# Side-chain changes in a minibinder against a bacterial DUF2241 protein

The starting design is a 70-residue minibinder that lays a helix and two strands against a bacterial DUF2241 domain-containing protein.

Target sequence: MNAETDLAKLIQDLEPRTLPATYVFCSREDADYGDLSHTSPLASFVEPEGLTLVITRESADEEGLSYEGTFRCISLQVHSSLEAVGLTAAVTGELAARGISANVIAGYHHDHIFVPSHQAESALRLLETMSARR

Starting design: SRPLTPEEQQALGARAAEELRPIAERTREEFERYARENGLKIRLTVGPAVLRTPEGLFFAVNISPIPLPN

Predicted structure:
């Protein structure tokens, strides 16, 4: 139960998969969790500016919500705990070193990595390469 | 399995913020160390989130990179 051995195993088992939808990040001032639930957000979180929603581009367009850029979601199939902070740092750091600014939603079972759509293939290949290292 | 009300989602987010603070702090610290070692001009904001899965809504950790004060 060595933390470093556990991290290496998690990285080996990442199994990243790009989800089929295209996502956008929308922000709504003076909103809180639960607002705009009819848009079925994949994720939501409160920031100082308001509630940020991660929803499909189609849903944002139907609601007339503004966004900048589009994103793809790469889901890591490995089961990790919320306490696997080393995995999150390694993944986020590797992407950042390649100039890919990723938002990560660390779920109870899986991590979700949102990257700009034009970088999604590169991000996927990076994560696959990271997973293949010995 | 049933949709959560807005009030229940707000409560879930608040609980996540309280319970996940140590994890968020450690994640930020690990990334900052990584960034220093690799010359990256980025820091993380780490906070609570609500994530929708096929199994329902779960609390989660949002990890967002932001530039160091530009």
């Amino acid at each position: 139960m060595n933390a470093e051995t556990d991290l290496a195993k998690l990285i080996q088992d990442l199994e990243p998969r790009t989800l089929p939808a295209t996502y956008v990040f929308c922000s709504r001032e003076d909103a809180d969790y639960g607002d705009l639930s009819h848009t079925s957000p994949l994720a939501s979180f409160v920031e100082p500016e308001g509630l940020t929603l991660v929803i499909t581009r189609e849903s944002a367009d139907e609601e007339g919500l503004s966004y900048e850029g589009t994103f793809r979601c790469i889901s890591l199939q490995v089961h990790s705990s919320l306490e696997a902070v080393g995995l999150t740092a390694a993944v986020t750091g590797e992407l950042a070193a390649r100039g890919i600014s990723a938002n990560v939603i660390a779920g109870y079972h899986h991590d979700h990595i949102f990257v700009p759509s034009h970088q999604a293939e590169s991000a996927l290949r990076l994560l696959e390469t990271m997973s293949a290292r010995r | 399995s049933r949709p959560l009300t807005p009030e229940e989602q707000q409560a879930l987010g608040a609980r996540a913020a309280e319970e996940l603070r140590p994890i968020a702090e450690r994640t930020r610290e690990e990334f900052e160390r990584y960034a220093r070692e690799n010359g990256l001009k980025i820091r993380l904001t780490v906070g609570p989130a609500v994530l929708r899965t096929p199994e329902g809504l779960f609390f989660a950790v949002n990890i967002s990179p932001i530039p160091l004060p530009n």

Both binder strands pair with the target through backbone hydrogen bonds, the first at target Leu42 and Ser44, the second at target Val104 and Ala106. Their side chains cover a hydrophobic patch formed by target Leu42, Phe45 and Ile105. The binder helix runs from the target loop around Tyr33 to the target helix bearing Val85 and Thr92.

All structures and outcomes here are computed predictions, not laboratory measurements. Each mutant is built on and compared with the incumbent, the best design so far. Residues belong to the binder unless marked as the target's.

## A49V and A60V

Together, A49V and A60V are predicted to be strongly deleterious. Ala49 rests on target Phe45 and Ile105, while Ala60 grazes the target from Ile105 to Gly107. The mutant cannot be placed reliably on the target. Branched side chains may crowd the paired strands, though either change could be responsible.

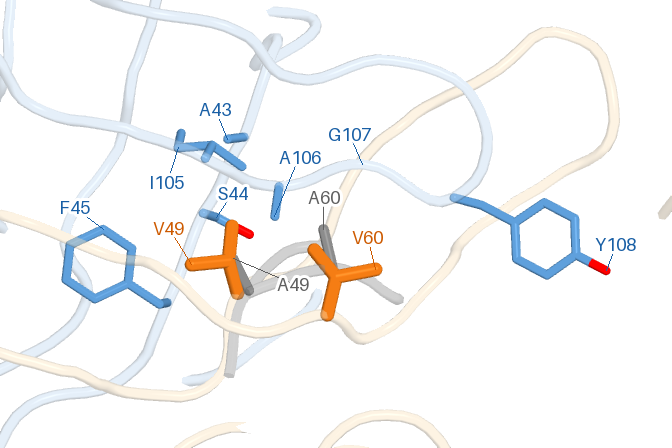
A49V and A60V near target Phe45, Ile105 and Gly107, with old side chains in gray, new ones in orange and target residues in blue. In every panel, a dashed line is a polar contact in that particular model; only those that persist from model to model count as bonds in the text.

## A60M

With A60M alone, the modelled interface deteriorates sharply, and no dependable binding arrangement emerges. Ala60 lies against target Ile105, Ala106 and Gly107, where a long methionine may be hard to accommodate without disturbing its surroundings.

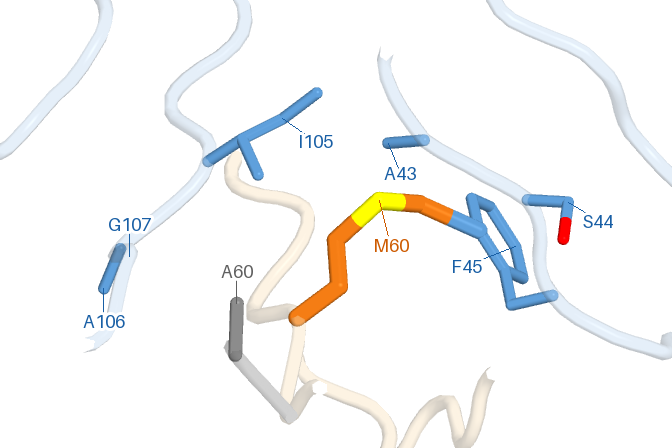
A60M beside target Ile105, Ala106 and Gly107.

## L51Y

L51Y is expected to hurt badly. Leu51, on the first strand, nestles among target Leu42, Ile105 and His112, whereas the tyrosine mutant has no convincing position on the target. A rigid ring with a polar tip probably fits this largely aliphatic site poorly.

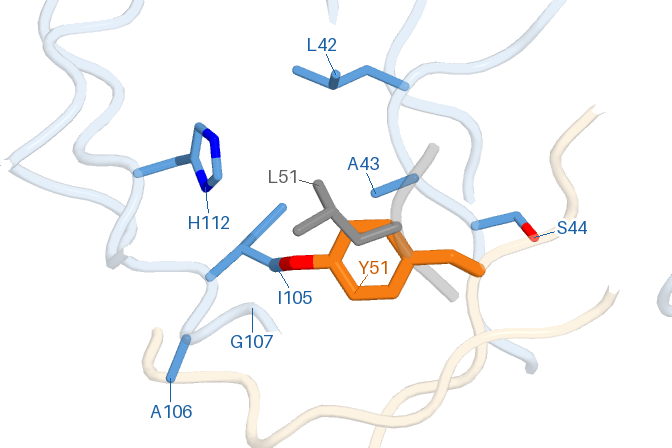
L51Y among target Leu42, Ile105 and His112.

## T27V and N62P

Combining T27V with N62P is predicted to be highly deleterious. In the incumbent, Thr27 meets target Val85, and Asn62 lies over target Phe45 and Ile105; the mutant's placement is uncertain. Proline, which lacks an amide hydrogen and constrains the backbone, could distort the second strand, but its effect is not isolated.

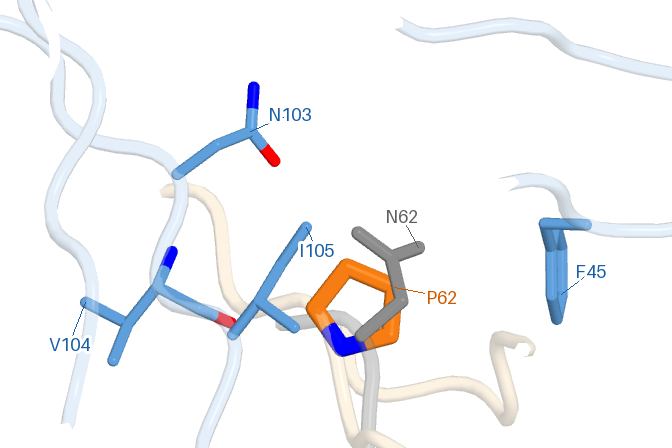
N62P near target Phe45, Asn103 and Ile105.

## P65N

P65N is predicted to be neutral and is not retained. Pro65, on the second strand, leans on target Ser101 and Ala102. Asparagine instead contacts target Thr92 and makes a backbone hydrogen bond with target Ala102. Pro67 gains target Ser101, while Ile63 loses its packing against target Val104, so gains and losses may cancel.

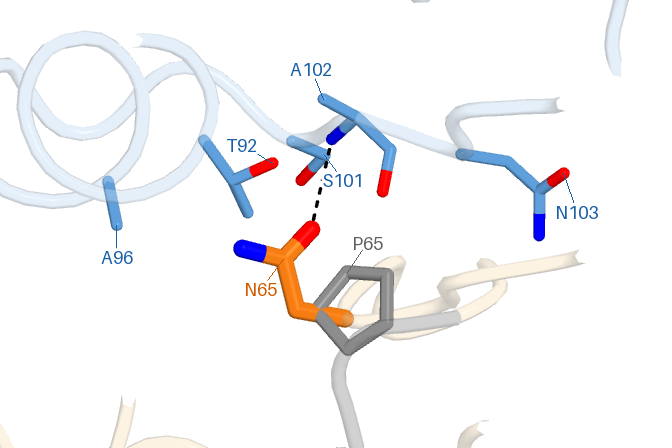
P65N near target Thr92, Ser101 and Ala102.

## R52P

The modelled interface deteriorates severely with R52P. Arg52 lies along target Ser40, Pro41 and Leu42 and pairs with the backbone of that leucine. Proline cannot donate a backbone hydrogen bond, which may explain why no trustworthy complex is predicted.

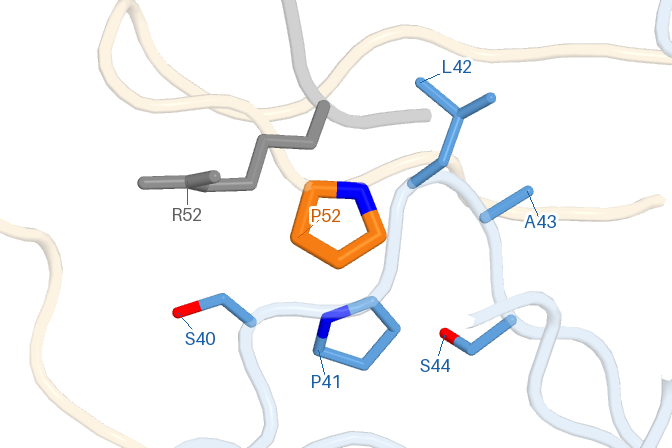
R52P, laid onto the earlier design's pose, beside target Ser40, Pro41 and Leu42.

## Q10S and P48W

Q10S with P48W is expected to hurt greatly. In the incumbent, Gln10 hydrogen-bonds to target Asp32, and the Pro48 backbone to target Tyr33. The mutant finds no reliable placement, leaving it unclear whether the shorter serine, the bulky tryptophan or both upset the fit against this loop.

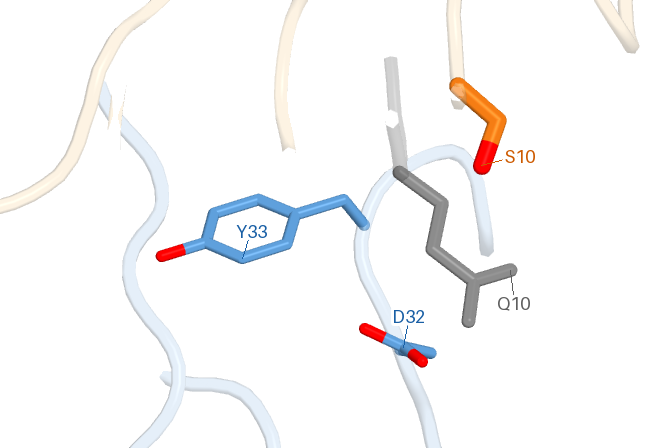
Q10S, laid onto the earlier design's pose, near target Asp32 and Tyr33.

## P65V

P65V is predicted to be strongly beneficial, and this mutant becomes the incumbent. Valine trades proline's contacts for packing against target Thr92 and a backbone hydrogen bond with target Ala102. Pro67 gains target Ala96 and Gly99, and Phe31 reaches target Thr88, although some contacts lapse, including the bond from Ser64 to target Asn103.

Asparagine makes the same backbone bond without benefit, so that bond alone seems insufficient. Valine's preference for strands and its nonpolar surface plausibly supply the difference.

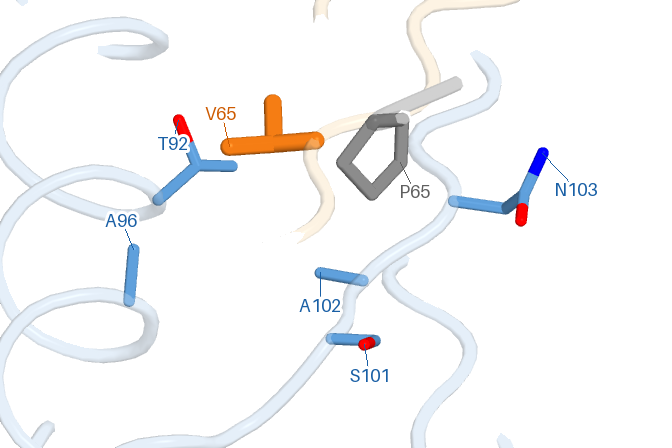
P65V near target Thr92, Ala96 and Ala102.

## V65E

With V65E, the modelled interface deteriorates markedly. Glutamate only brushes target Thr92 and loses the backbone bond to target Ala102, while Pro67 parts from target Ala96, Gly99 and Ile100. A charge is probably costly to bury here, loosening the end of the strand.

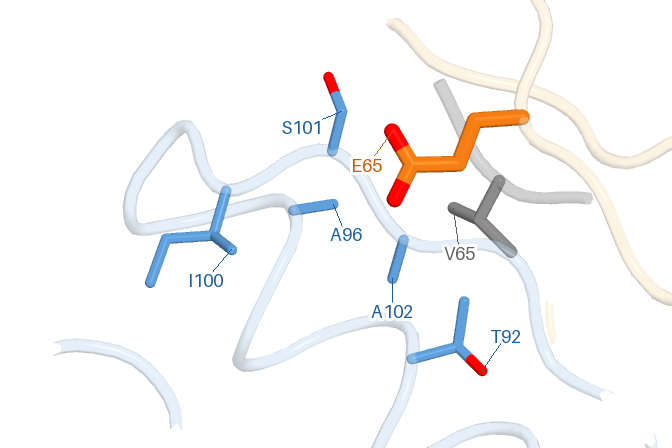
V65E near target Thr92, Ala96, Ile100 and Ala102.

## A49E

A49E is predicted to be very deleterious. Alanine sits against target Phe45, but the glutamate mutant cannot be positioned with confidence. Both the added size and a carboxylate facing the hydrophobic patch are likely liabilities.

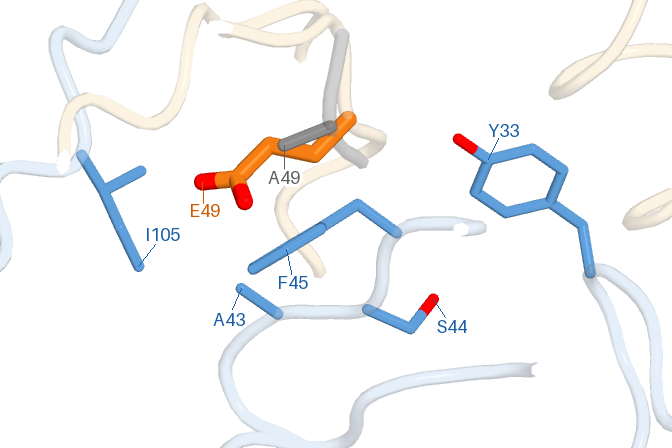
A49E beside target Phe45 and Ile105.

## V50L and V61L

The modelled interface improves greatly with V50L and V61L, and both join P65V in the incumbent. The leucines keep the valines' contacts: position 50 rests on target Tyr33 and pairs with target Ser44, and position 61 pairs with target Ala106. In the helix, Arg26 gains a hydrogen bond to the backbone of target Glu83 and Tyr34 reaches target Ala89, while Thr27 loses target Val85. The longer side chains may fill space better, but the local contacts do not explain the gain or assign it to either change.

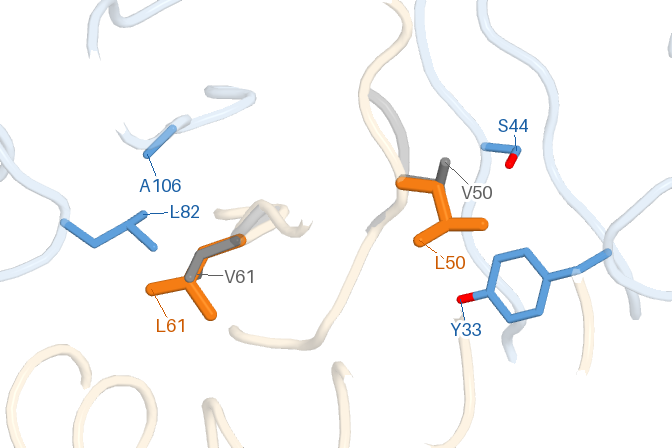
V50L and V61L with target Tyr33, Ser44, Leu82 and Ala106.

## A60M and I66L

A60M paired with I66L is expected to hurt substantially. Met60 presses on target Ile105 and Gly107, which alanine only skims, and position 66 stays at the fringe of target Ser101. The helix loses its bond from Gln9 to target Ser37, along with contacts from Ile23 and Arg26 to target Glu83. Given its earlier result alone, methionine is the likelier cause, perhaps by wedging the binder out of position.

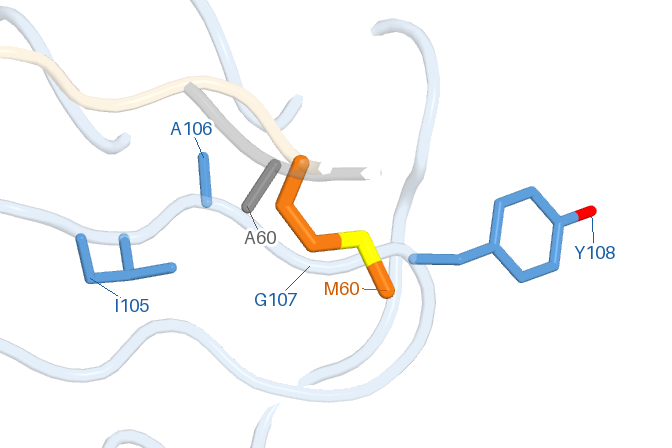
A60M beside target Ile105, Gly107 and Tyr108.

## A49L and I63M

The pair A49L and I63M is predicted to be strongly deleterious. Leu49 adds target Ala43 and Ile105 to alanine's contact with target Phe45, and Met63 gains packing on target Thr88 and Val104. However, Leu51 loses target His112, Gln9 its bond to target Ser37, and Ile23 target Glu83. Extra bulk on the strands may buy local contact at the expense of the wider fit.

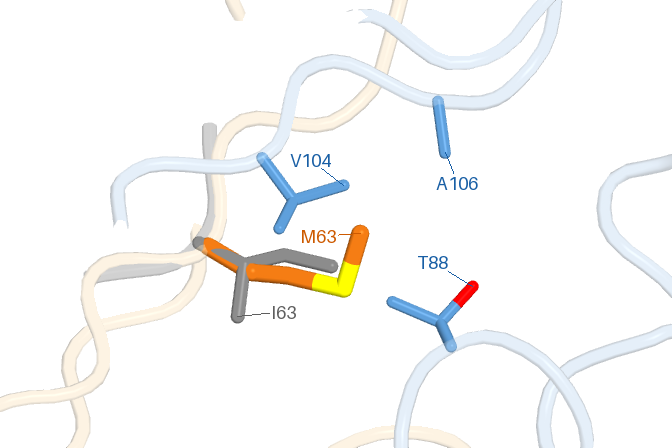
I63M near target Thr88, Val104 and Ala106.

## L50M and L51R

With L50M and L51R, the modelled interface deteriorates. Met50 preserves leucine's contacts. Arg51 keeps target Ile105 and hydrogen-bonds to target His112, but gives up packing against that histidine and target Leu42. Helix contacts with target Tyr33 and Glu83 also diminish. The new polar bond may be poor compensation for hydrophobic packing, although methionine could contribute to the loss.

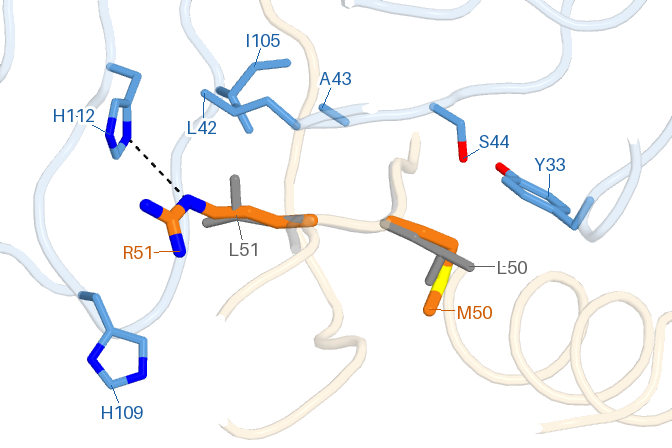
L51R and L50M with target Tyr33, Leu42, Ile105 and His112.

## F31Q and V65L

F31Q with V65L is predicted to be neutral, so the incumbent stands. Phe31 covers target Thr88, Ala89 and Thr92; glutamine keeps the alanine contact and hydrogen-bonds to target Thr92. Leu65 retains valine's interactions and extends to target Ala96. Both changes appear tolerated, unless opposing effects mask each other.

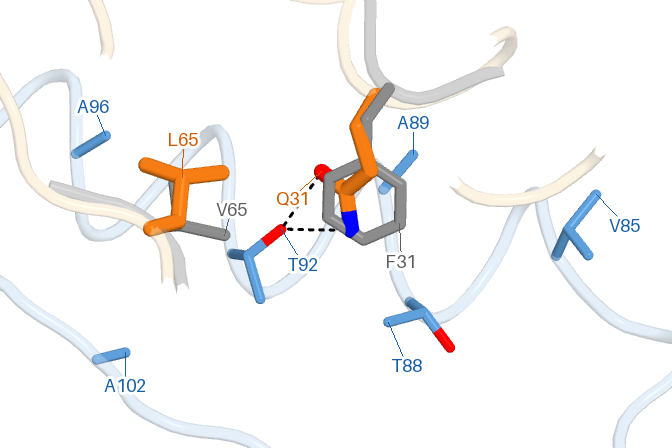
V65L and F31Q near target Ala89, Thr92, Ala96 and Ala102.

## F31T and F58Q

F31T and F58Q together are expected to help, and both enter the incumbent. Thr31 makes only glancing contact with target Ala89 and Thr92, where phenylalanine packs closely. Gln58 just reaches target Tyr108, replacing a ring that has no consistent target contact in the preceding incumbent. Leu20 and Leu61 now meet target Leu82, and Glu30 meets target Ala89, though Arg26 loses its bond to the backbone of target Glu83. A smaller residue at 31 may let the helix settle differently, but neither change is tested alone.

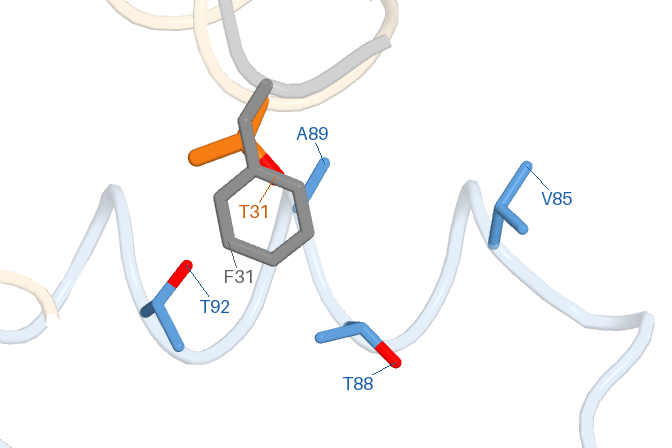
F31T facing target Thr88, Ala89 and Thr92.

## T27I and I66V

The modelled interface is about as good with T27I and I66V as without them, and neither is kept. Isoleucine firms up threonine's faint contacts with target Val85 and Thr88, while position 66 remains marginal to target Ser101. Ile23 loses target Glu83 and Glu30 loses target Ala89, suggesting that contact is merely redistributed along the helix.

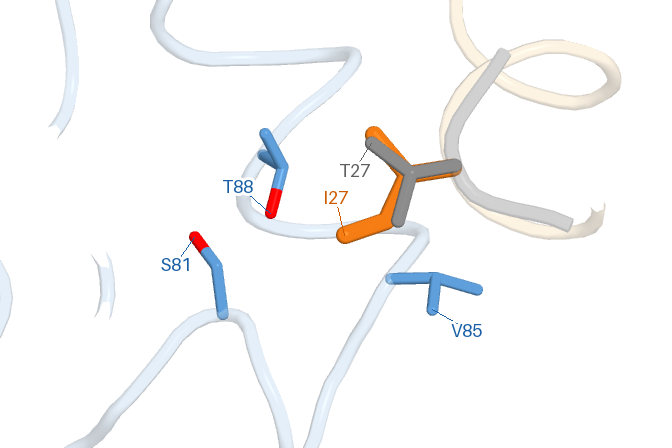
T27I near target Ser81, Val85 and Thr88.

## G13A and T27I

G13A with T27I is expected neither to help nor to hurt, leaving the incumbent in place. The new methyl of Ala13 meets target Tyr33, and Ile27 again rests on target Val85. The same Ile23 and Glu30 contacts disappear as in the previous mutant, possibly offsetting these gains.

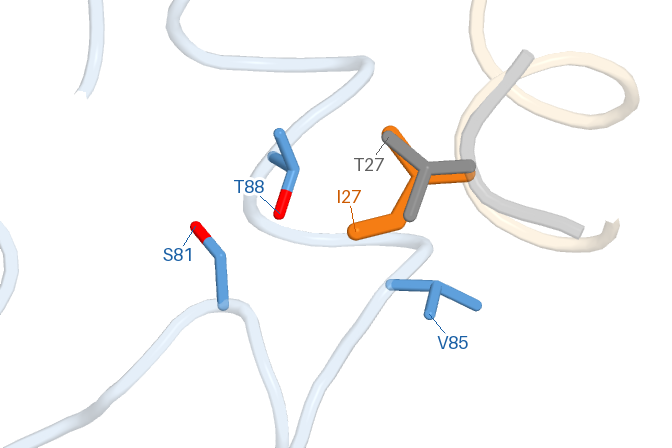
T27I beside target Val85 and Thr88.

## Q9M and E30Y

Q9M and E30Y are jointly predicted to be neutral and are not adopted. Met9 still lies against target Tyr33 and Gly34 but lacks glutamine's hydrogen bonds to target Gly34 and Ser37. Tyr30 keeps target Val85 and loses target Ala89. Those hydrogen bonds appear dispensable, at least in this combination.

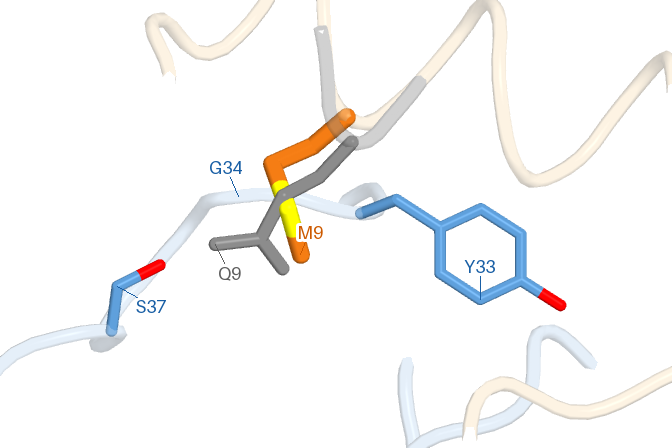
Q9M near target Tyr33, Gly34 and Ser37.

## The design carrying F31T, V50L, F58Q, V61L and P65V

The best design of the series is the incumbent established by F31T and F58Q. Its interface is confidently modelled and is predicted to be far better than that of the starting design.

Final design: SRPLTPEEQQALGARAAEELRPIAERTREETERYARENGLKIRLTVGPALLRTPEGLQFALNISVIPLPN

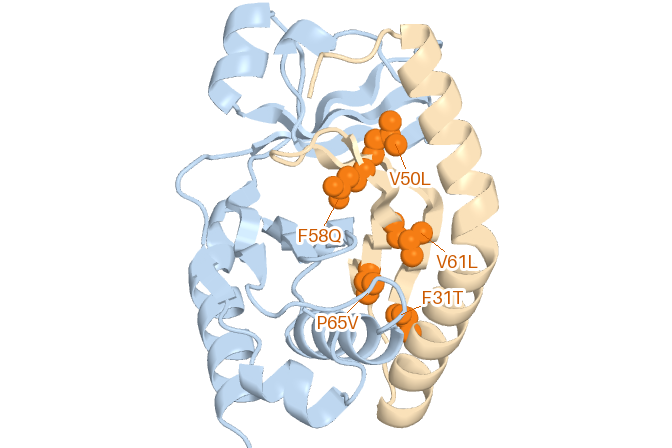
The whole final complex, with the target in pale blue, the binder in pale orange and side chains that differ from the start as orange spheres.

## What the predictions favor against this target

The predictions favor a binder anchored by backbone pairing: positions 50 and 52 with target Ser44 and Leu42, and positions 61, 63 and 65 with target Ala106, Val104 and Ala102. Moderately sized aliphatic side chains suit these strands, notably leucines at 50 and 61 taken together, leucine at 51 against target Leu42 and Ile105, and valine, or perhaps leucine, at 65 against target Thr92. Positions 49 and 60 fare best as alanine, since every mutant that enlarges either is predicted to be much worse.

The helix, which covers target Tyr33, Leu82 and the surface from Val85 to Glu94, appears more permissive. It needs no aromatic ring at 31, and the mutants with added hydrophobic bulk at 13 or 27 bring no predicted gain.

The predictions argue against proline at 52 and possibly 62, glutamate at 49 or 65, and tyrosine or probably arginine at 51. Added contact is not an advantage in itself: side chains appear to help only when they fit without disturbing the paired strands or the seating of the helix.